User: This site on Myotis interleukin-1 mixes exposed strand backbone, which needs hydrogen-bond partners, with greasy side chains and acidic groups. How can a 71-residue minibinder satisfy all three?

Target: MVWELEGESLIAVPSDNNVKHATVFSVPCTDPDISSEKGSPIYLGVKEDLCLFCAEIEGRPTLQLKKESLMKLYEEKKAQKSFLFLRGIEGSTSTFQSVACPGWFIATSSQAGQPVTLTNDRGRTYNTNFYFSSL

Starting binder: GTVTYRAERVRRRDEDRRYAFAEVENRRGRPVLAAFLVPKSAVRRADGEYFVTVPADYQPPGTSADVEDAQ

Modelled complex:
């Protein structure tokens, strides 16, 4: 499964021969007040100006896409926690924990075409481990 | 030495600095989009295209990354 932008939603789709590489854009968070003990703090976007964003809606953590410049987030001295993830390493894979919603991880269902979401129950219904390769 | 890339986009950061976005090749030979933070003098425009010149060892702050389920 790879991530694909469909309209204004991020969905998980099979990595078929016709799918271009599912790519995100990432920048580090350099705010020294953000602990790196549980992972490397980063911002993620599907484009340089369309970022992954975590917030509670009606008491439930949700993953959203928000118009925002990733380079602006990178340059701000104070982290914007709703845009921020901790990238953890598990073997050759990465996990992405929301800083705004601690204990909630970026997750995909085994069913193609479902939204990329958040889960607090790793290793059961949803996959939270991803191959993540950059420069 | 230096390396010159064709920038897909250039955005103003302030009076003296620019963000430039250009494809570079990663360790596996795949193109990734990289964000460069450079002085305005590092950016030139020719024939409707932008070019950015940086030291050969420049580390761009932002890059694209491939993401795929591990299951």
């Amino acid at each position: 499964m790879v991530w694909e932008l469909e309209g204004e939603s991020l969905i998980a789709v099979p990595s078929d021969n016709n799918v271009k590489h599912a790519t995100v854009f990432s920048v580090p968070c350099t705010d020294p007040d953000i602990s790196s003990e549980k992972g490397s703090p980063i911002y993620l976007g599907v484009k340089e100006d369309l970022c992954l964003f975590c917030a509670e809606i009606e008491g439930r953590p949700t993953l959203q896409l928000k118009k925002e410049s990733l380079m602006k987030l990178y340059e701000e001295k104070k982290a914007q926690k709703s845009f921020l993830f901790l990238r953890g390493i598990e073997g050759s894979t990465s996990t992405f924990q929301s800083v705004a919603c601690p204990g909630w991880f970026i997750a995909t269902s085994s069913q193609a075409g479902q939204p990329v979401t958040l889960t607090n129950d790793r290793g059961r219904t949803y996959n939270t481990n991803f191959y993540f390769s950059s420069l | 030495g230096t390396v010159t890339y064709r920038a897909e986009r250039v955005r103003r950061r302030d009076e003296d600095r620019r963000y430039a976005f250009a494809e570079v090749e990663n360790r596996r030979g795949r193109p990734v989009l990289a964000a460069f933070l450079v002085p305005k003098s590092a950016v030139r425009r020719a024939d409707g295209e932008y070019f950015v010149t940086v030291p050969a060892d420049y580390q761009p702050p932002g890059t694209s990354a491939d993401v795929e389920d591990a299951q």

Expert: The structures and binding effects discussed here are all computed, not measured. The binder's C-terminal stretch, Thr63 to Ala70, pairs with target backbone at Val24, Ser26, Asn129, Tyr131 and Ser133. Other binder strands cover target Phe25 and Met71 and offer arginines to target Glu48 and Glu75. Each round mutates the current lead, the best binder so far.

User: Binder Asp66 shares a backbone hydrogen bond with target Ser133. Would Asp66→His make the binder better?

Expert: Probably not; it looks worse, with no reliable bound arrangement predicted. Histidine could make the same backbone bond, so that contact doesn't explain the loss.

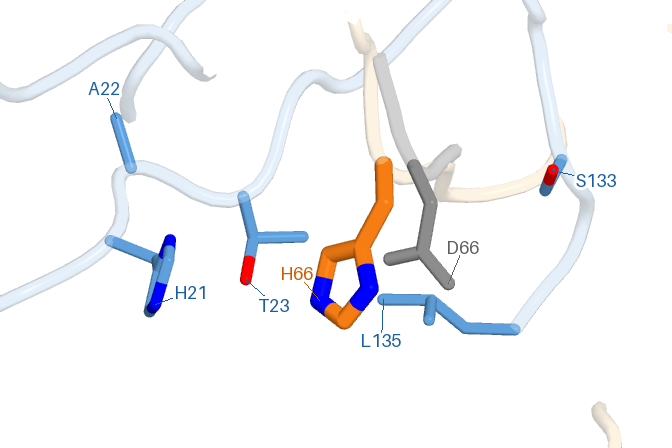
Asp66→His near target His21 and Ser133, with the old side chain gray, the new one orange and target residues blue. Dashes in these pictures mark polar contacts in a single prediction; the discussion ignores those that don't recur across predictions.

User: Binder Arg13 forms a salt bridge with target Glu75, while Asp69 contacts target Met1, Thr108 and Phe130. What happens with Arg13→Lys/Asp69→His?

Expert: Predicted binding gets weaker, and the binder's placement becomes uncertain. Either mutation could be responsible.

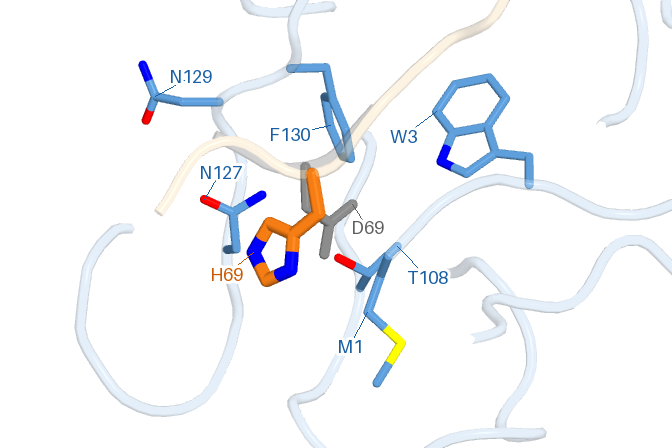
Asp69→His near target Met1, Thr108 and Phe130.

User: Binder Val67 nestles among target Trp3, Val24, Phe130 and Phe132. Is Val67→Ala stronger, weaker or no change?

Expert: Weaker, by prediction, with no dependable docking. Alanine is probably too small to fill this largely aromatic pocket.

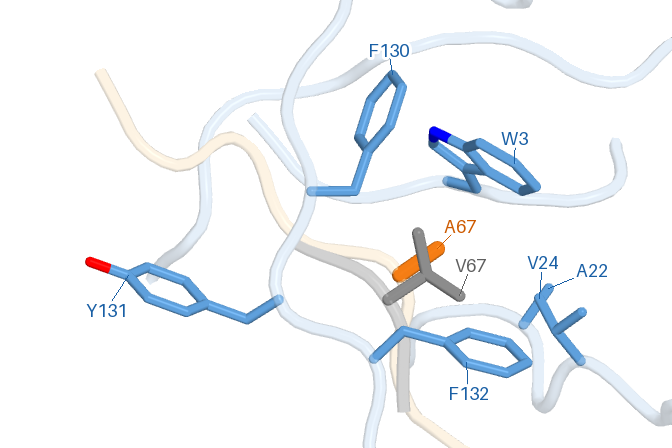
Val67→Ala among target Trp3, Val24, Phe130 and Phe132.

User: Back to Asp66, the backbone partner of target Ser133. Does the Asp66→Gln variant lose affinity?

Expert: Yes, predicted affinity is lost, along with a well-defined complex. Both glutamine and histidine remove the negative charge, so the carboxylate may matter, though the backbone contact doesn't show why.

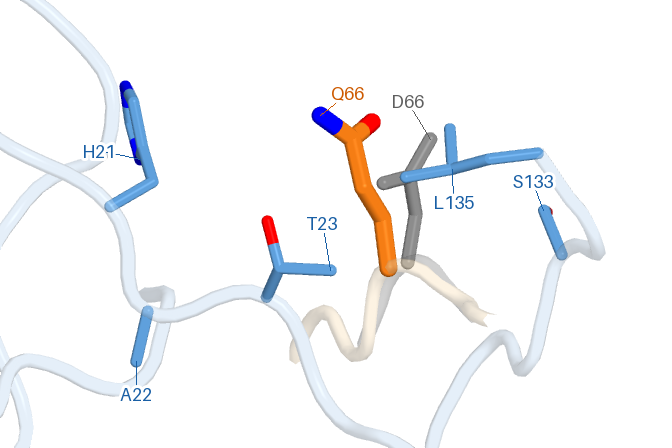
Asp66→Gln near target His21, Thr23 and Ser133.

User: Binder Ala65 pairs with target Val24 and rests against target Phe132 and Ser134. Would Ala65→Tyr be better?

Expert: Probably not; it looks worse, and no convincing complex is predicted. A phenol ring likely needs more room than the paired strands allow.

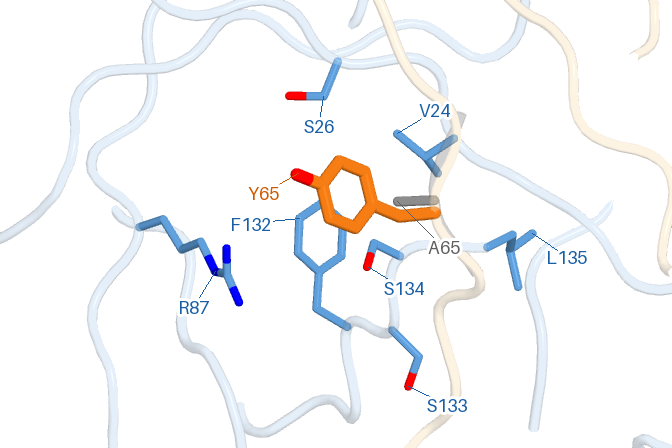
Ala65→Tyr near target Val24, Phe132 and Ser134.

User: Binder Gly62 only grazes target Phe25, Ser26 and Val27. What happens to binding with Gly62→Met?

Expert: It is predicted to improve, making this the current lead. Methionine lies against target Phe25, Val27, Glu48 and Met71, probably burying surface that glycine leaves uncovered. Binder Arg11 gains a salt bridge to target Glu75 and binder Ser64 meets target Phe25, while binder Phe21 and Ala35 give up some packing.

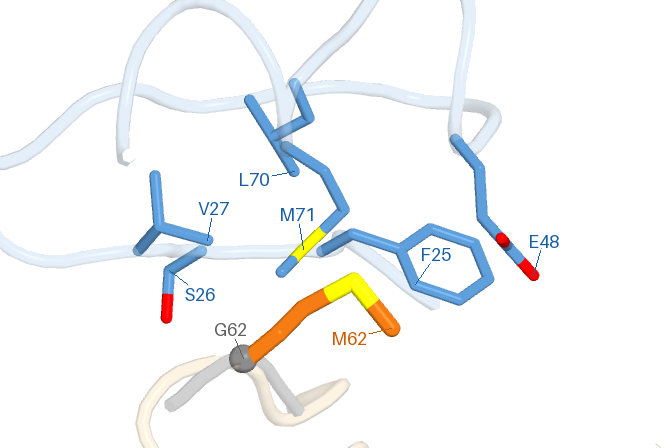
Gly62→Met near target Phe25, Val27, Glu48 and Met71.

User: Binder loop residue Arg28 skims target Ser133, and Val67 occupies the aromatic pocket. Sort Arg28→Asn/Val67→Ile: stronger, weaker or no change?

Expert: No real change is predicted, so the lead stays. Asn28 remains peripheral, and Ile67 adds packing against target Ala22 and Phe96 without evident benefit to the pair.

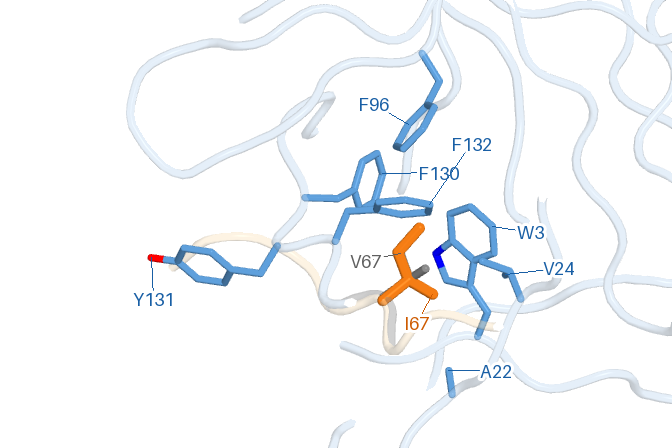
Val67→Ile among target Trp3, Ala22, Phe96 and Phe132.

User: Pro60, in a binder loop, leans on target Leu135. Does Pro60→Tyr cost affinity?

Expert: Yes, computed affinity falls. Tyrosine finds no lasting partner, and contacts elsewhere disappear, including binder Arg11's bridge to target Glu75. Proline's rigidity may help position the following strand.

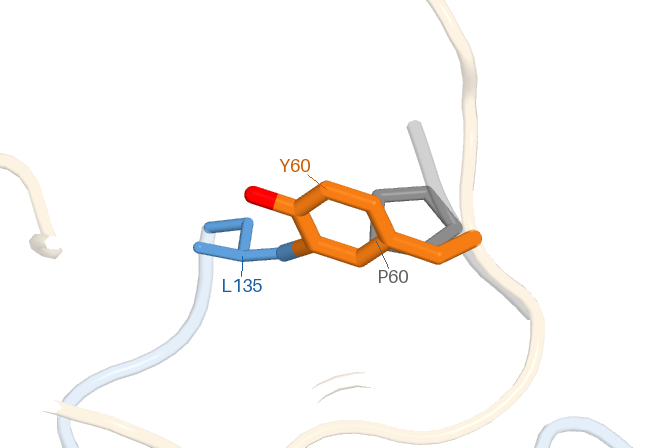
Pro60→Tyr beside target Leu135.

User: Binder Ser64 sits against target Phe25. Would Ser64→Trp improve the binder?

Expert: Probably not; it looks far worse, with no trustworthy binding geometry predicted. The bulky indole may obstruct strand pairing.

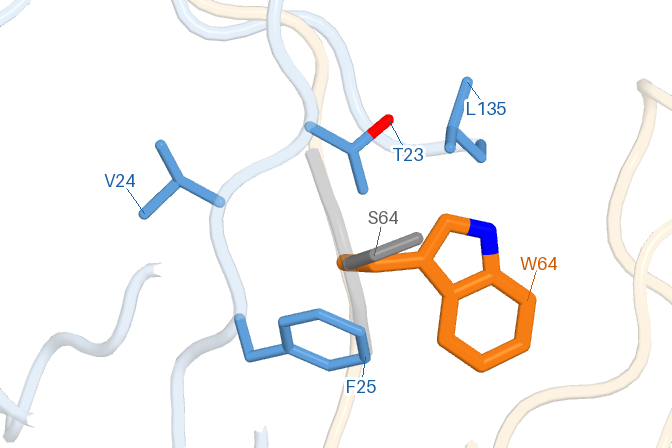
Ser64→Trp near target Thr23, Val24 and Phe25.

User: Binder Arg28 still has only glancing contact with target Ser133. What happens if we go with Arg28→His?

Expert: Nothing really; predicted binding is roughly unchanged, and arginine stays. Histidine hardly reaches target Ser133 either, suggesting that this position contributes little.

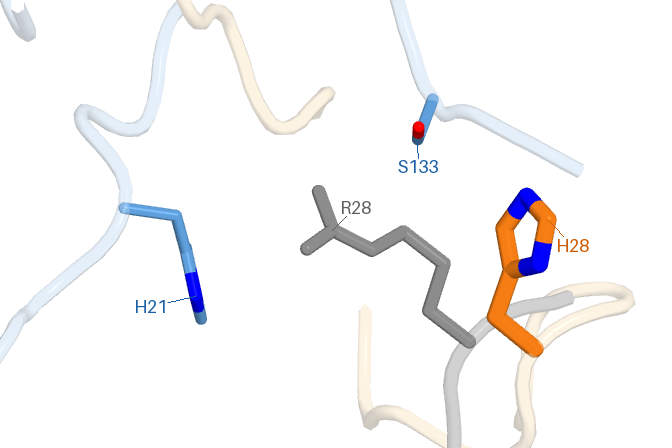
Arg28→His near target His21 and Ser133.

User: Binder Leu33 touches target Phe25, while Asp69 hydrogen-bonds to target Met1 and Thr108 and touches target Phe130. Where does Leu33→Pro/Asp69→Ser belong: stronger, weaker or unchanged?

Expert: Stronger, as modelled, and both mutations join Met62 in the current lead. Both residues keep those contacts, and Ser69 adds hydrogen bonds to the target Met1 backbone and to binder Arg11, which switches from target Glu75 to Glu48. The new bonds may help, but neither mutation can be credited alone.

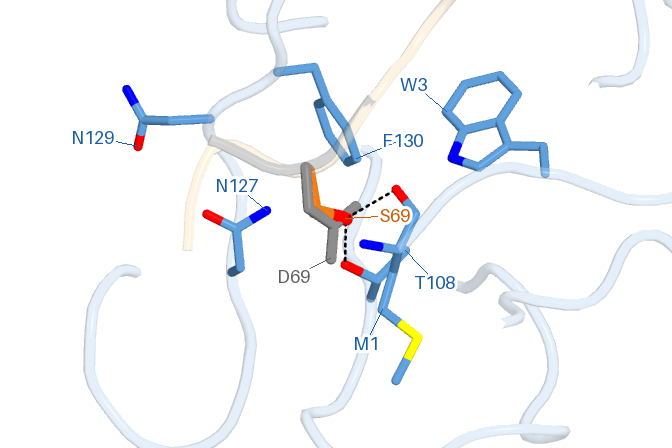
Asp69→Ser near target Met1, Thr108 and Phe130.

User: Binder strand residue Asn26 rests on target Leu135. Does Asn26→Asp lose affinity?

Expert: Yes, a loss is predicted. Aspartate keeps that contact, but a hydrogen bond from binder Thr63 to target Ser26 disappears. Placing a charge against leucine may carry a desolvation cost.

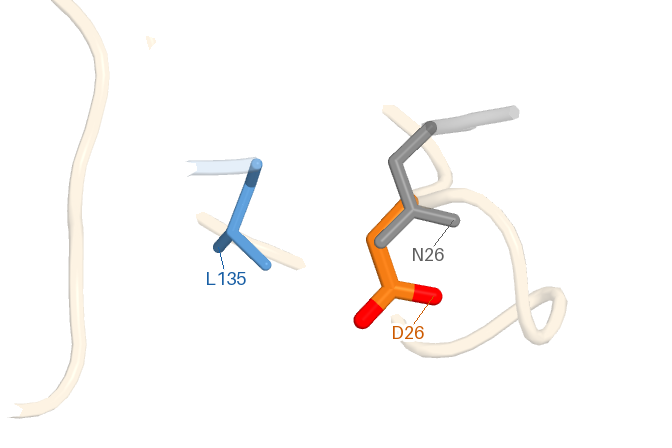
Binder Asn26→Asp beside target Leu135.

User: Binder Met62 covers target Phe25, Val27 and Glu48, and Ala70 lies against target Asn129 and Tyr131. Would Met62→Lys/Ala70→Trp be better?

Expert: Probably not; it looks far worse, and the prediction settles on no clear complex. Lysine may bring charge onto a greasy patch, or tryptophan may crowd the strand's end; the effects can't be separated.

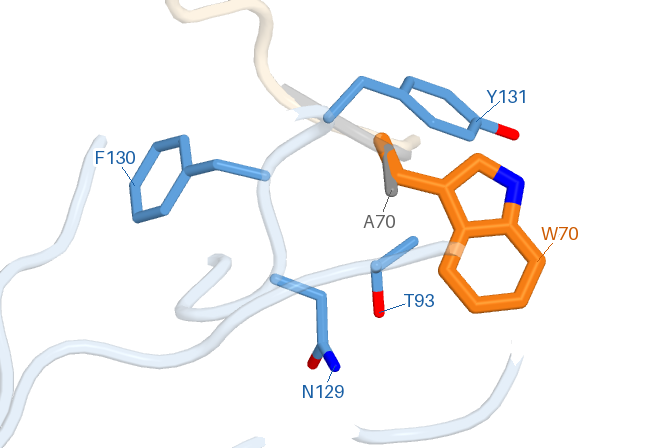
Ala70→Trp near target Thr93, Asn129 and Tyr131.

User: Pro61 begins the binder's pairing strand and touches target Met71 and Tyr74. What happens with Pro61→Val?

Expert: Predicted binding improves greatly, and valine enters the current lead. It keeps only the target Tyr74 contact, but binder Tyr19 now reaches that ring too, binder Arg11 returns to target Glu75, and binder Val24 regains target Leu135. Valine favors strand geometry, so it may let the surrounding interface settle better.

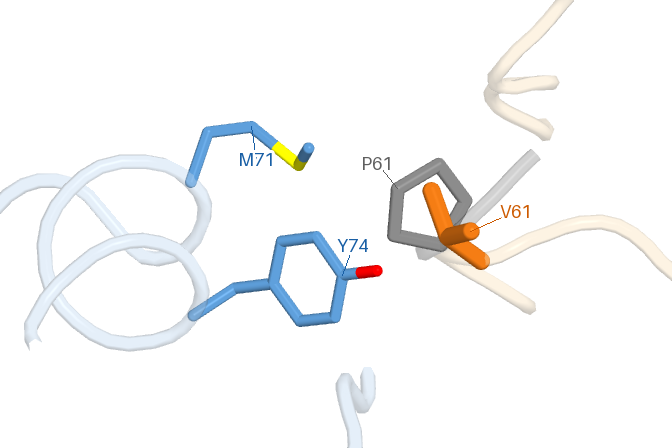
Pro61→Val near target Met71 and Tyr74.

User: Binder Ser64 now just brushes the target around Thr23 and Phe25, while Ser69 hydrogen-bonds to target Met1 and Thr108. Is Ser64→Arg/Ser69→Tyr stronger, weaker or no change?

Expert: Much weaker, by prediction. Arg64 gains contacts with target Thr23 and Phe25, and Tyr69 reaches target Asn127 but loses the bond to target Thr108. That loss or the added bulk may outweigh the gains, though the contacts don't clearly explain so large a drop.

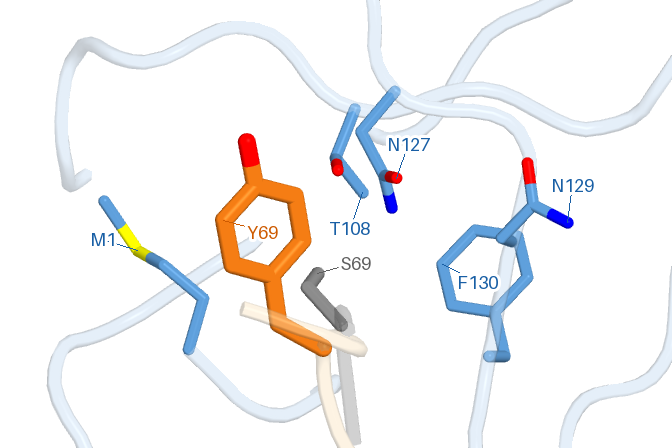
Ser69→Tyr near target Met1, Thr108 and Asn127.

User: Binder Val67 still contacts target Trp3, Val24, Phe130 and Phe132. Does Val67→Ile alone lose affinity?

Expert: No, predicted affinity is about preserved, and the lead keeps valine. Isoleucine holds the same partners and adds a backbone bond to target Ala22. The pocket seems to accept an extra carbon without rewarding it.

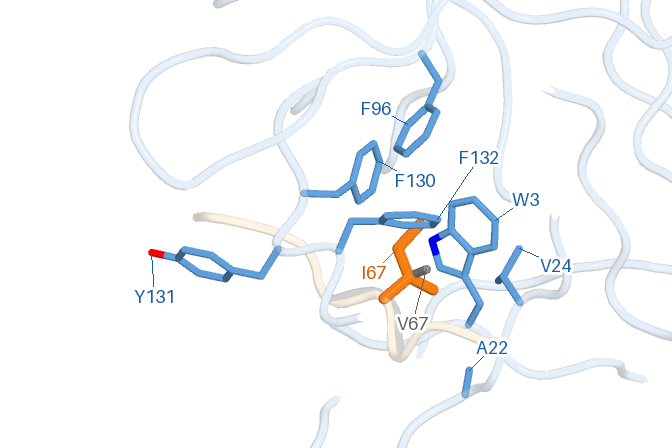
Val67→Ile among target Trp3, Ala22, Val24 and Phe130.

User: Which design comes out best overall?

Expert: The one carrying Leu33→Pro/Pro61→Val/Gly62→Met/Asp69→Ser, which is predicted to bind far better than the start, with a confidently modelled interface.

Its sequence: GTVTYRAERVRRRDEDRRYAFAEVENRRGRPVPAAFLVPKSAVRRADGEYFVTVPADYQPVMTSADVESAQ

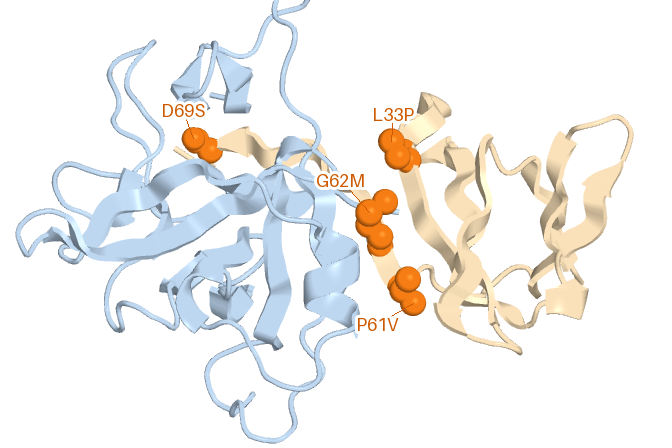
The whole final complex, with the target pale blue, the binder pale orange and side chains that differ from the start as orange spheres.

User: What does this target want from a binder?

Expert: The predictions favor an extended binder segment whose backbone pairs with the target from position 63 to 70. Leading into it, they favor proline at 60, strand-friendly valine at 61, and methionine at 62 to cover target Phe25, Val27 and Met71. Valine or isoleucine at binder position 67 fills the aromatic pocket. Around this core, binder Tyr19 and Phe21 cover target Met71, and arginines meet target Glu48 and Glu75.

They also favor small residues at binder positions 64 and 65 and aspartate at 66. Support for Pro33, Ser69 and Ala70 in the binder comes only from paired mutations, and position 28 looks tolerant. They disfavor large aromatics at 60, 64 and 65, alanine at 67, aspartate at 26, and possibly charge at 62.